The starting design was an antibody Fv set against a lysine- and arginine-rich face of a bacterial PemK-like protein.

Target: MTTIQAGEFWVADIPFTSGEGSKKRPILVLWLDGNDLVAAVVTSAKPRTQTDVSLNDWVASGLRVASTVRLSRLDCLEQSLLLAKIGQVSESDAKRLKELWDLYVKPQF

Starting design: VH: EVQLLESGGGLVQPGGSLRLSCAASGFIIINYGMSWVRQAPGKGLEWVSSITANVGLKYYADSVKGRFTISRDNSKNTLYLQMNSLRAEDTAVYYCARELEDREQDTEPFDVWGQGTTVTVSS VL: QAVLTQPASLSASPGASASLTCTLRSGISVDFYDIYWYQQKPGSPPQYLLRYFSDSDKQQGSGVPSRFSGSKDASANAGILLISGLQSEDEADYYCMIETVDSDVFGGGTKLTVL

Computed backbone of the complex, before any changes:
């Protein structure tokens, strides 16, 4: 049994909302919640919001392409959707993500 | 009907400046990523610059960084490209393009294009 | 070295199939990118054709006939646009594109001649 931990990158198989097809994509585990977890989407695309972060240490984290963590795109996932561990966020990138979280990830009401 | 209409092209000397405009109709420009893509005579497509939806993060090709500035005026529903310190290699047709919005995709294609406006940089 | 490489030209007969390649530079794996395809006819702006990531994750552009399809050849590190049942109106320039963390990148384009 593989233990999932916060700060790890995993490949997850996320069904499209249409119900047809799915996308296997990297995610960053933010925290665990029983049999579920909260994750941020990881992409090969440009940051699009203030809380999207282009990773500096993506090679050391086990990612195979330059990648962006999107704190603007959070999912609650069953742990069973996680297929394979990629690696973990570096101390430096984790600090950058936590700083942006603390500054910007809050309700706008 | 969704449309993009570029304007502001013309003949300019090296070192000169131009501002291109792209008037959008049929959609609200702030809700979409927008880009400029150029094509030199007889050559292929080259991405120039993008501005993201809402917050408006700006990206530039290395060939234009520091010389070109992308912007938009949401009250006029118009995208702009300010081009300074123009060079002969900037000679091209400049297209305005809209990103296809798809909530399930990490990247976006350009689904709507204008007809282009021609910029010629020569002595 | 160019990020995306396409052959400059390709010819094929009406009714046949054409396979247009888009090869990614060494160090960039096709497996991790959406490959976008655009068609451009003389005097016109480009038109979006399709996106291919995998057989379960792809998209046909609005109004684009099903005879246009995408695939990948991982051993060649290439995206592929397949056009079957070639028609004379398929004669055009074809561009591939990817998005990276800081840019959009087009291939050099392939001129398809139908003769």
């Amino acid at each position: 049994m593989t233990t999932i931990q916060a700060g790890e990158f995993w490949v997850a198989d996320i069904p499209f909302t249409s119900g047809e097809g799915s996308k296997k994509r990297p995610i960053l585990v933010l925290w665990l919640d029983g049999n579920d977890l909260v994750a941020a989407v990881v992409t090969s695309a440009k940051p699009r919001t203030q809380t999207d972060v282009s990773l500096n240490d993506w090679v050391a984290s086990g990612l195979r392409v330059a990648s962006t963590v999107r704190l603007s795109r959070l999912d609650c996932l069953e742990q069973s959707l996680l297929l394979a561990k990629i690696g973990q966020v570096s101390e430096s990138d984790a600090k950058r993500l936590k700083e942006l979280w603390d500054l910007y990830v809050k309700p706008q009401f | 009907e969704v449309q993009l209409l570029e304007s502001g092209g013309g003949l300019v000397q090296p070192g000169g400046s131009l501002r291109l405009s792209c008037a959008a109709s049929g959609f609200i420009i702030i809700n979409y990523g927008m880009s400029w893509v150029r094509q030199a005579p007889g050559k292929g497509l080259e991405w120039v610059s993008s501005i993201t939806a809402n917050v408006g993060l700006k990206y530039y090709a290395d060939s234009v960084k520091g010389r070109f500035t992308i912007s938009r005026d949401n009250s006029k529903n118009t995208l702009y490209l300010q081009m300074n310190s123009l060079r002969a290699e900037d000679t091209a047709v400049y297209y305005c393009a809209r990103e296809l919005e798809d909530r399930e995709q990490d990247t976006e294609p350009f689904d709507v294009w204008g007809q282009g406006t021609t910029v010629t940089v020569s002595s | 070295q160019a990020v995306l490489t396409q052959p400059a030209s390709l010819s094929a007969s009406p009714g046949a199939s054409a396979s247009l390649t888009c090869t990614l530079r060494s160090g960039i794996s096709v497996d991790f990118y959406d490959i976008y395809w655009y068609q451009q006819k003389p005097g016109s702006p480009p038109q979006y054709l399709l996106r291919y990531f995998s057989d379960s994750d792809k998209q046909q552009g609005s109004g684009v006939p099903s005879r246009f399809s995408g695939s990948k050849d991982a051993s060649a590190n290439a995206g592929i646009l397949l056009i079957s049942g070639l028609q004379s109106e398929d004669e055009a320039d074809y561009y591939c594109m990817i998005e990276t963390v800081d840019s959009d990148v087009f291939g050099g384009g392939t001129k398809l001649t139908v003769l």

All structures were modelled, and computation, not measurement, decided whether a mutation helped, hurt or preserved binding. Binder residues carry H: (heavy) or L: (light), target residues have no prefix, and numbering is sequential along each chain.

Acidic side chains met the target's positive charges. L:Asp34 and L:Asp57 formed salt bridges with Lys23, L:Glu99 with Lys46 and Arg48, and L:Asp104 with Lys46. CDR-H3 reached from Phe16 and Thr17 to Arg48, CDR-H2 lay along Lys46 to Gln50, and CDR-L1 rested against Arg64 and Val65. Each design was built on, and compared with, the best so far, called the template.

## Design 1

H:Phe110→Met + L:Ser29→Ile was examined first and was predicted to enhance binding. L:Ser29 had made no lasting contact, whereas isoleucine packed against Arg64 and Val65. Neither residue at H:110 engaged the target steadily. Added nonpolar contact was therefore a plausible cause, although an indirect effect of the methionine could not be excluded. Both mutations entered the template.

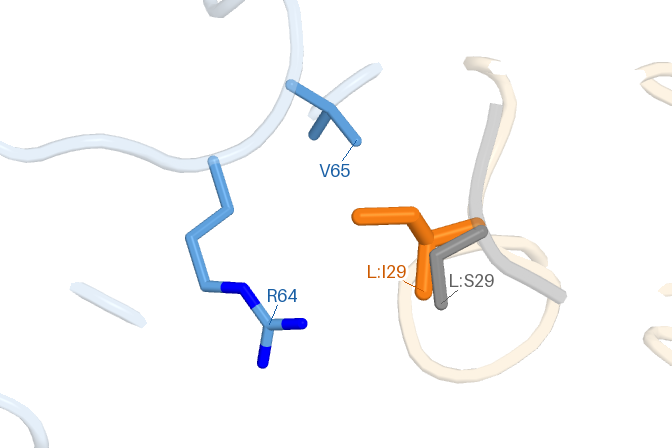
L:Ser29→Ile beside Arg64 and Val65, with the old side chain gray, the new one orange and target residues blue. Each close-up shows one of several predicted models, with close polar atoms joined by dashes; some don't hold up in repeat predictions, and the text doesn't count them.

## Design 2

Swapping in H:Tyr59→Glu + L:Glu99→Trp left a far weaker predicted binder. Tryptophan still touched Lys46 but surrendered salt bridges to Lys46 and Arg48 and a hydrogen bond to the Lys46 backbone. Glutamate at H:59 lost the tyrosine's hydrogen bond to the Pro47 backbone. Together they probably loosened the hold on this basic loop.

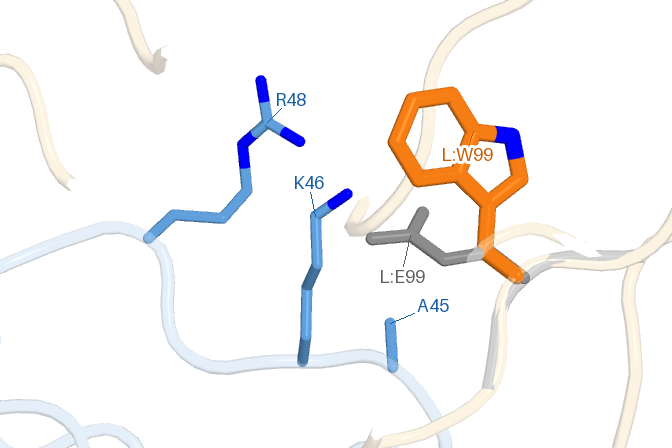
L:Glu99→Trp with target Ala45, Lys46 and Arg48.

## Design 3

As for L:Asp34→Pro + L:Asp104→Ser, the binder ended up binding worse in the prediction. Proline gave up the salt bridge to Lys23, and serine offered Lys46 only a hydrogen bond in place of another. Each lysine thus lost a charged partner, and either loss could have been responsible.

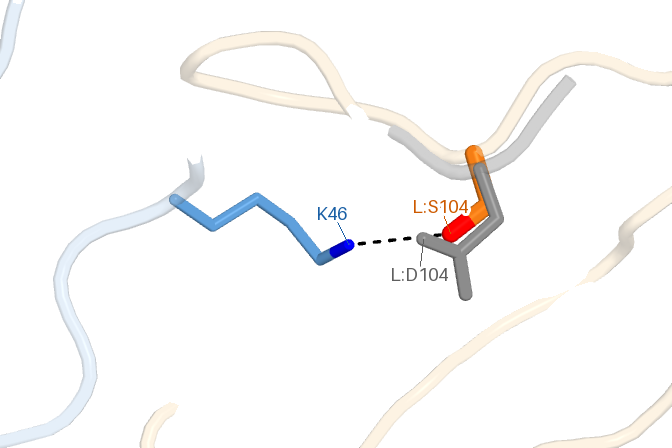
L:Asp104→Ser with target Lys46.

## Design 4

For H:Asp106→Tyr + L:Asp57→Arg, the prediction was reduced binding. In the template, H:Asp106 hydrogen-bonded to Thr43 and paired with Arg48 and Arg70; tyrosine instead lay against Arg25, Val41 and Arg73. Arginine at L:57 bonded to the Lys24 backbone but lost the Lys23 salt bridge and brought positive charge near Arg25. The new contacts apparently could not repay the poorer charge match.

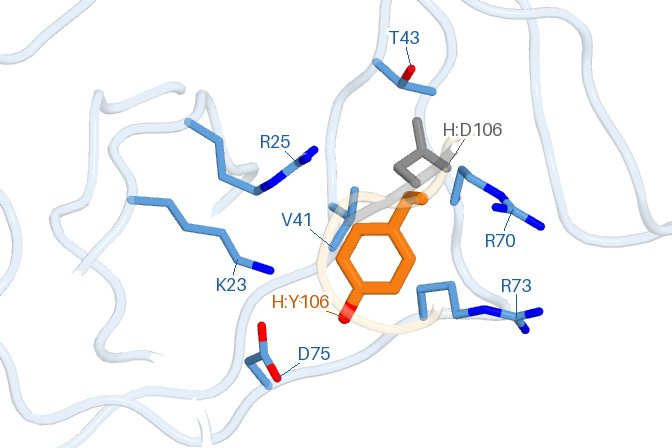
H:Asp106→Tyr among target residues including Arg25, Thr43, Arg70 and Arg73.

## Design 5

Introducing H:Glu108→Tyr + L:Glu99→Asp left the predicted binder about equally good, so the template stood. The shorter acid at L:99 retained both salt bridges and the bond to the Lys46 backbone, suggesting that the carboxylate mattered more than its reach. Tyrosine at H:108 stayed against Arg48, exchanging a salt bridge there for a hydrogen bond to Arg70.

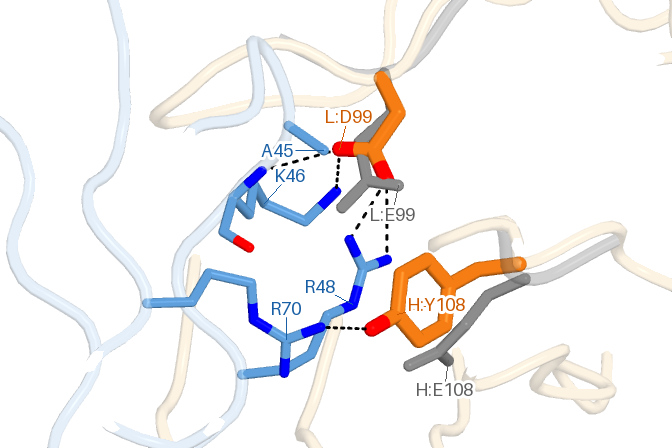
L:Glu99→Asp + H:Glu108→Tyr with target Ala45, Lys46, Arg48 and Arg70.

## Design 6

With H:Thr107→Val + L:Asp57→Leu, modelled binding ended up worse. Both residues at H:107 merely grazed Arg48. Leucine preserved the packing of L:57 against Phe16 and Lys23 but could not form its salt bridge, and the bridge from L:Asp34 to Lys23 disappeared too. Packing alone seemed insufficient around this lysine.

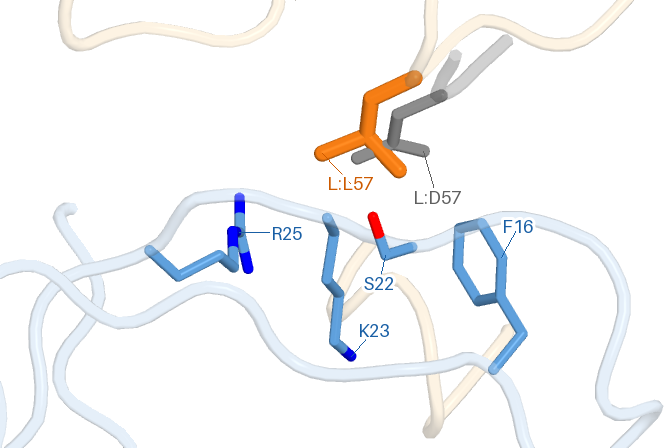
L:Asp57→Leu with target Phe16, Ser22, Lys23 and Arg25.

## Design 7

The pair H:Arg103→Tyr + L:Ser56→Leu was predicted to do little to binding and was not kept. Both positions retained their main-chain hydrogen bonds, H:103 to Arg73 and L:56 to Ser22, which may explain their tolerance. Tyrosine added packing against Arg73, while leucine lacked the hydroxyl that had made a second bond to Ser22.

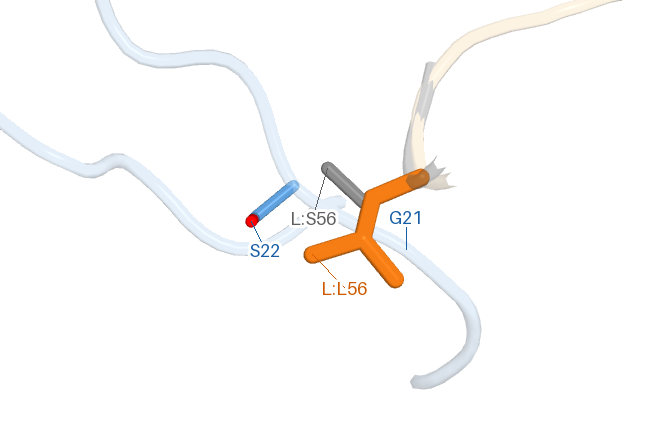
L:Ser56→Leu with target Gly21 and Ser22.

## Design 8

Swapping in H:Tyr59→Phe + L:Asp102→Arg gave a binder expected to match the template, which stayed in place. Phenylalanine lost the hydrogen bond to Pro47 but lay against both Lys46 and Pro47, so the hydroxyl appeared dispensable. L:102 hardly reached Lys46 with either charge.

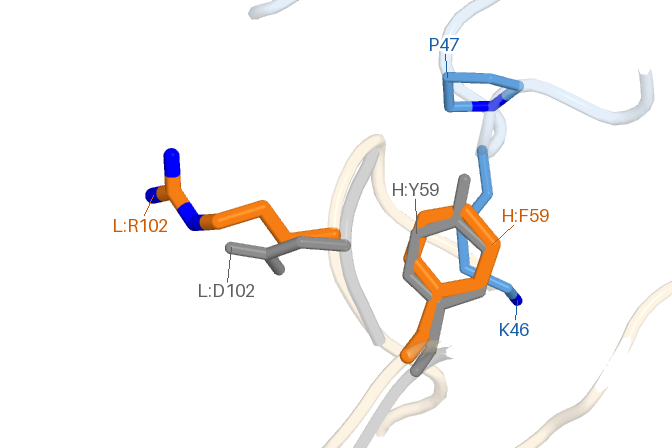
H:Tyr59→Phe + L:Asp102→Arg with target Lys46 and Pro47.

## Design 9

As for H:Tyr59→Asp + L:Thr100→Ser, computed binding came out worse. Serine preserved the main-chain bond from L:100 to Lys46. The short aspartate, however, lost the Pro47 bond and most contact with Lys46, and L:Glu99 also lost its bond to that lysine's backbone. H:59 was the likelier cause: an acid near a lysine does not guarantee a salt bridge.

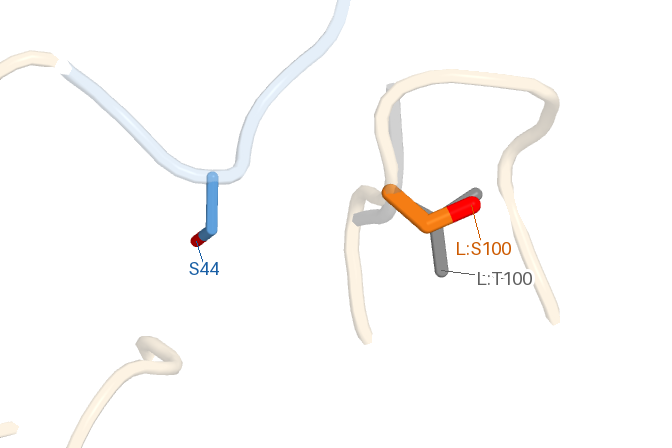
L:Thr100→Ser with target Ser44.

## Design 10

For H:Gln105→Arg + H:Glu108→Tyr, the prediction was enhanced binding. Arginine, like glutamine, packed against Phe16 and bonded to Lys23 through its main chain. Tyrosine remained against Arg48 without the salt bridge. Nearby, H:Glu99 replaced H:Glu101 as a partner of Arg48, and H:Arg103 settled against Arg73.

These exchanges did not clearly explain the gain. H:Tyr108 had appeared in the neutral design 5, which hinted at a role for H:Arg105, but neither mutation was tested alone. Both entered the template.

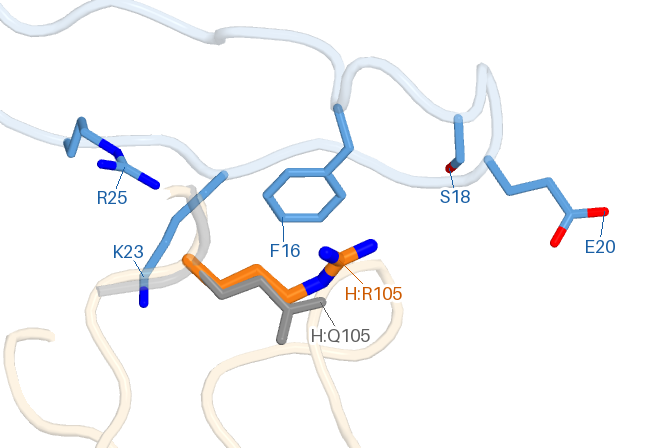
H:Gln105→Arg with target Phe16, Ser18, Glu20, Lys23 and Arg25.

## Design 11

Introducing H:Arg105→Leu + H:Tyr108→Glu left a weaker predicted binder than the new template. Leucine still touched Phe16, but the main-chain bond to Lys23 was gone. The restored glutamate regained its salt bridge with Arg48 as H:Glu99 lost its own, so it may have replaced an interaction without adding one.

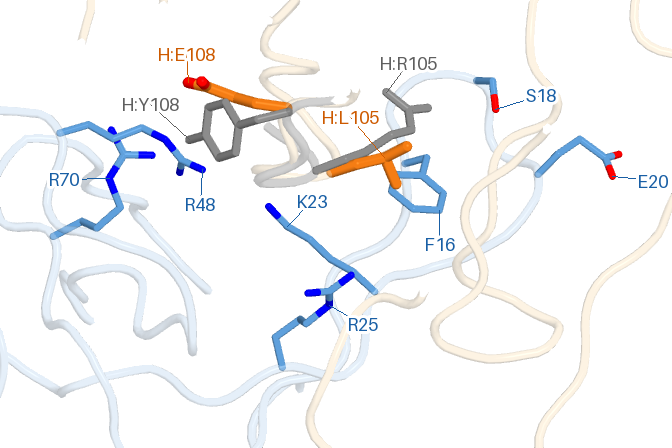
H:Arg105→Leu + H:Tyr108→Glu among target residues including Phe16, Lys23 and Arg48.

## Design 12

With L:Phe53→Val + L:Glu99→Tyr, the binder ended up binding worse in the model. Valine scarcely reached Lys23, against which phenylalanine had rested. Tyrosine kept only the contact with Ala45, losing both salt bridges and the bond to the Lys46 backbone. As in design 2, an aromatic ring seemed a poor substitute for this acid, though the lost packing at L:53 may have contributed.

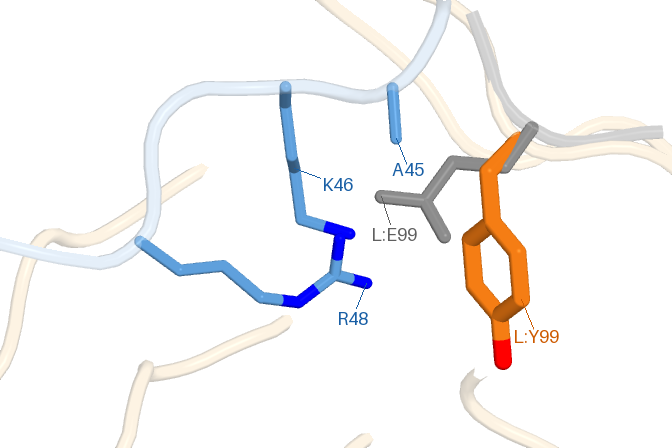
L:Glu99→Tyr with target Ala45, Lys46 and Arg48.

## Design 13

The combination H:Arg105→Thr + L:Asp34→Trp was predicted to reduce binding. Neither new residue held a lasting contact. H:105 lost its packing against Phe16 and its bond to Lys23, while L:34 lost its salt bridge to that lysine, which again suggested that Lys23 needed its polar partners.

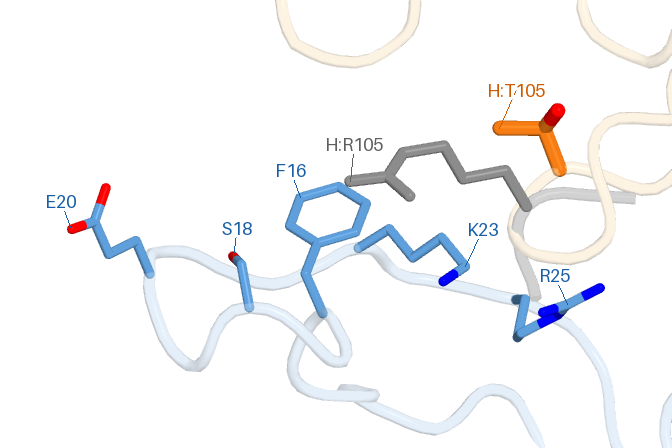
H:Arg105→Thr with target Phe16, Ser18, Glu20, Lys23 and Arg25.

## Design 14

Swapping in H:Tyr59→Asn + L:Ser56→Thr left predicted binding about the same and the template unchanged. Threonine, which also carries a hydroxyl, preserved both bonds to Ser22. Asparagine lost the Pro47 bond but stayed against Lys46, unlike the similarly sized aspartate in design 9. A ring at H:59 therefore appeared unnecessary.

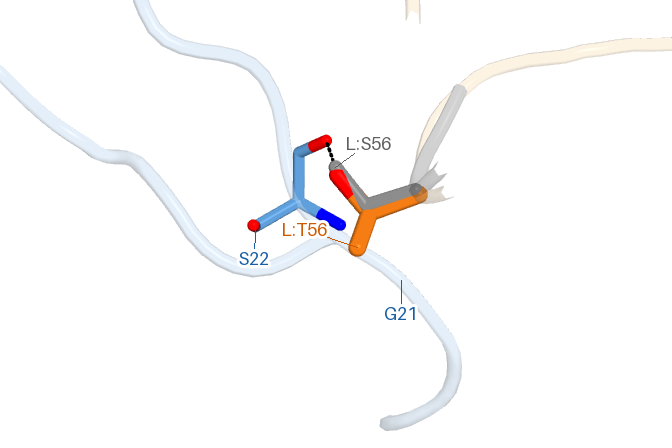
L:Ser56→Thr with target Gly21 and Ser22.

## Design 15

As for H:Glu104→Phe + L:Asp57→Met, modelled binding ended up far worse. H:Glu104 had hydrogen-bonded to the side chain and backbone of Thr17 and, through its own backbone, to Arg25. Phenylalanine lost these bonds, keeping contact with Phe16 and gaining a main-chain bond to Lys23. Methionine touched Lys23 without a salt bridge and no longer reached Phe16. Removing two polar anchors together probably accounted for the large drop.

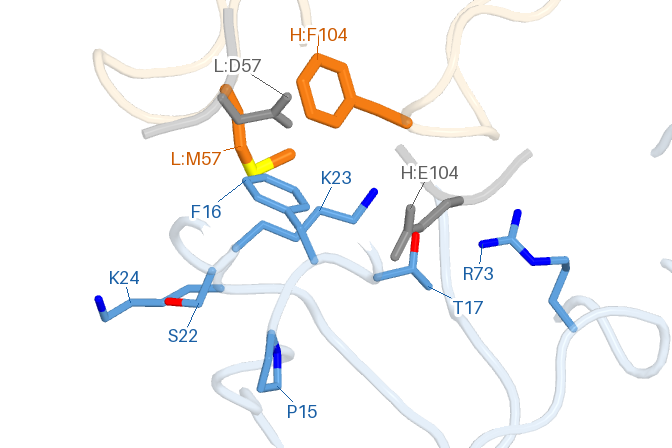
H:Glu104→Phe + L:Asp57→Met among target residues including Phe16, Thr17 and Lys23.

## Design 16

For H:Tyr59→Trp + L:Gly27→Glu, the prediction was essentially unchanged binding, and neither mutation was kept. Like phenylalanine, tryptophan lay against Lys46 and Pro47 without the hydrogen bond. L:27 remained at the rim, only brushing Val65, and its new charge found no partner on the target.

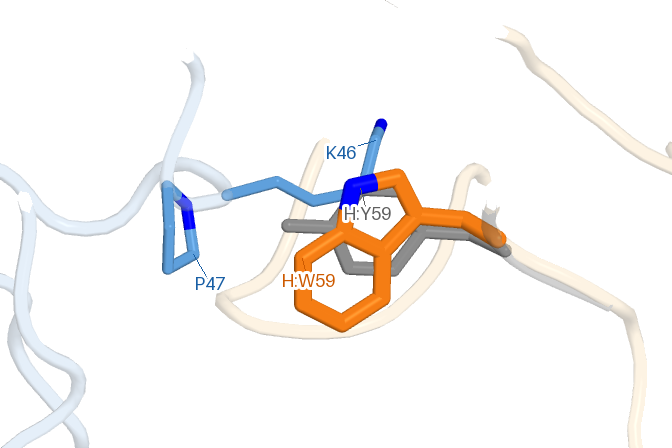
H:Tyr59→Trp with target Lys46 and Pro47.

## The resulting binder

Design 10 was the best of the series. It carried H:Gln105→Arg + H:Glu108→Tyr + H:Phe110→Met + L:Ser29→Ile and was predicted to bind far better than the starting design, with a confidently modelled interface.

Final design: VH: EVQLLESGGGLVQPGGSLRLSCAASGFIIINYGMSWVRQAPGKGLEWVSSITANVGLKYYADSVKGRFTISRDNSKNTLYLQMNSLRAEDTAVYYCARELEDRERDTYPMDVWGQGTTVTVSS VL: QAVLTQPASLSASPGASASLTCTLRSGIIVDFYDIYWYQQKPGSPPQYLLRYFSDSDKQQGSGVPSRFSGSKDASANAGILLISGLQSEDEADYYCMIETVDSDVFGGGTKLTVL

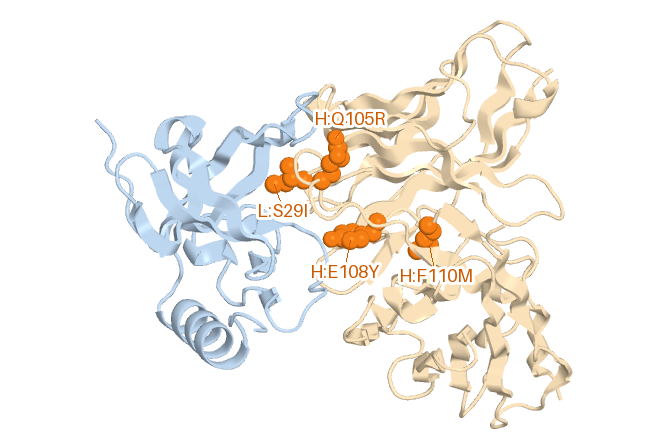
The final complex, with the target pale blue, the binder pale orange and side chains that differ from the start as orange spheres.

## What the target wanted

The predictions favored carboxylates positioned to meet the target's basic residues: aspartates at L:34 and L:57 for Lys23, glutamate or aspartate at L:99 for Lys46 and Arg48, L:Asp104 for Lys46, and H:Asp106 for Arg70. H:Glu104 added hydrogen bonds to Thr17. Around this polar core, they favored packing by isoleucine at L:29 against Arg64 and Val65, arginine at H:105 against Phe16, and tyrosine at H:108 against Arg48. Because mutations came in pairs, these individual assignments remained inferences.

There was room for variation at H:103 and L:56, which bonded through their main chains, and at the peripheral L:27 and L:102. H:59 accepted aromatic residues or asparagine, all of which stayed against Lys46. The changes to avoid, on these predictions, were an acid at H:59, leucine or threonine at H:105, and replacement of the core acids with neutral or positive side chains, even ones that still packed against the target.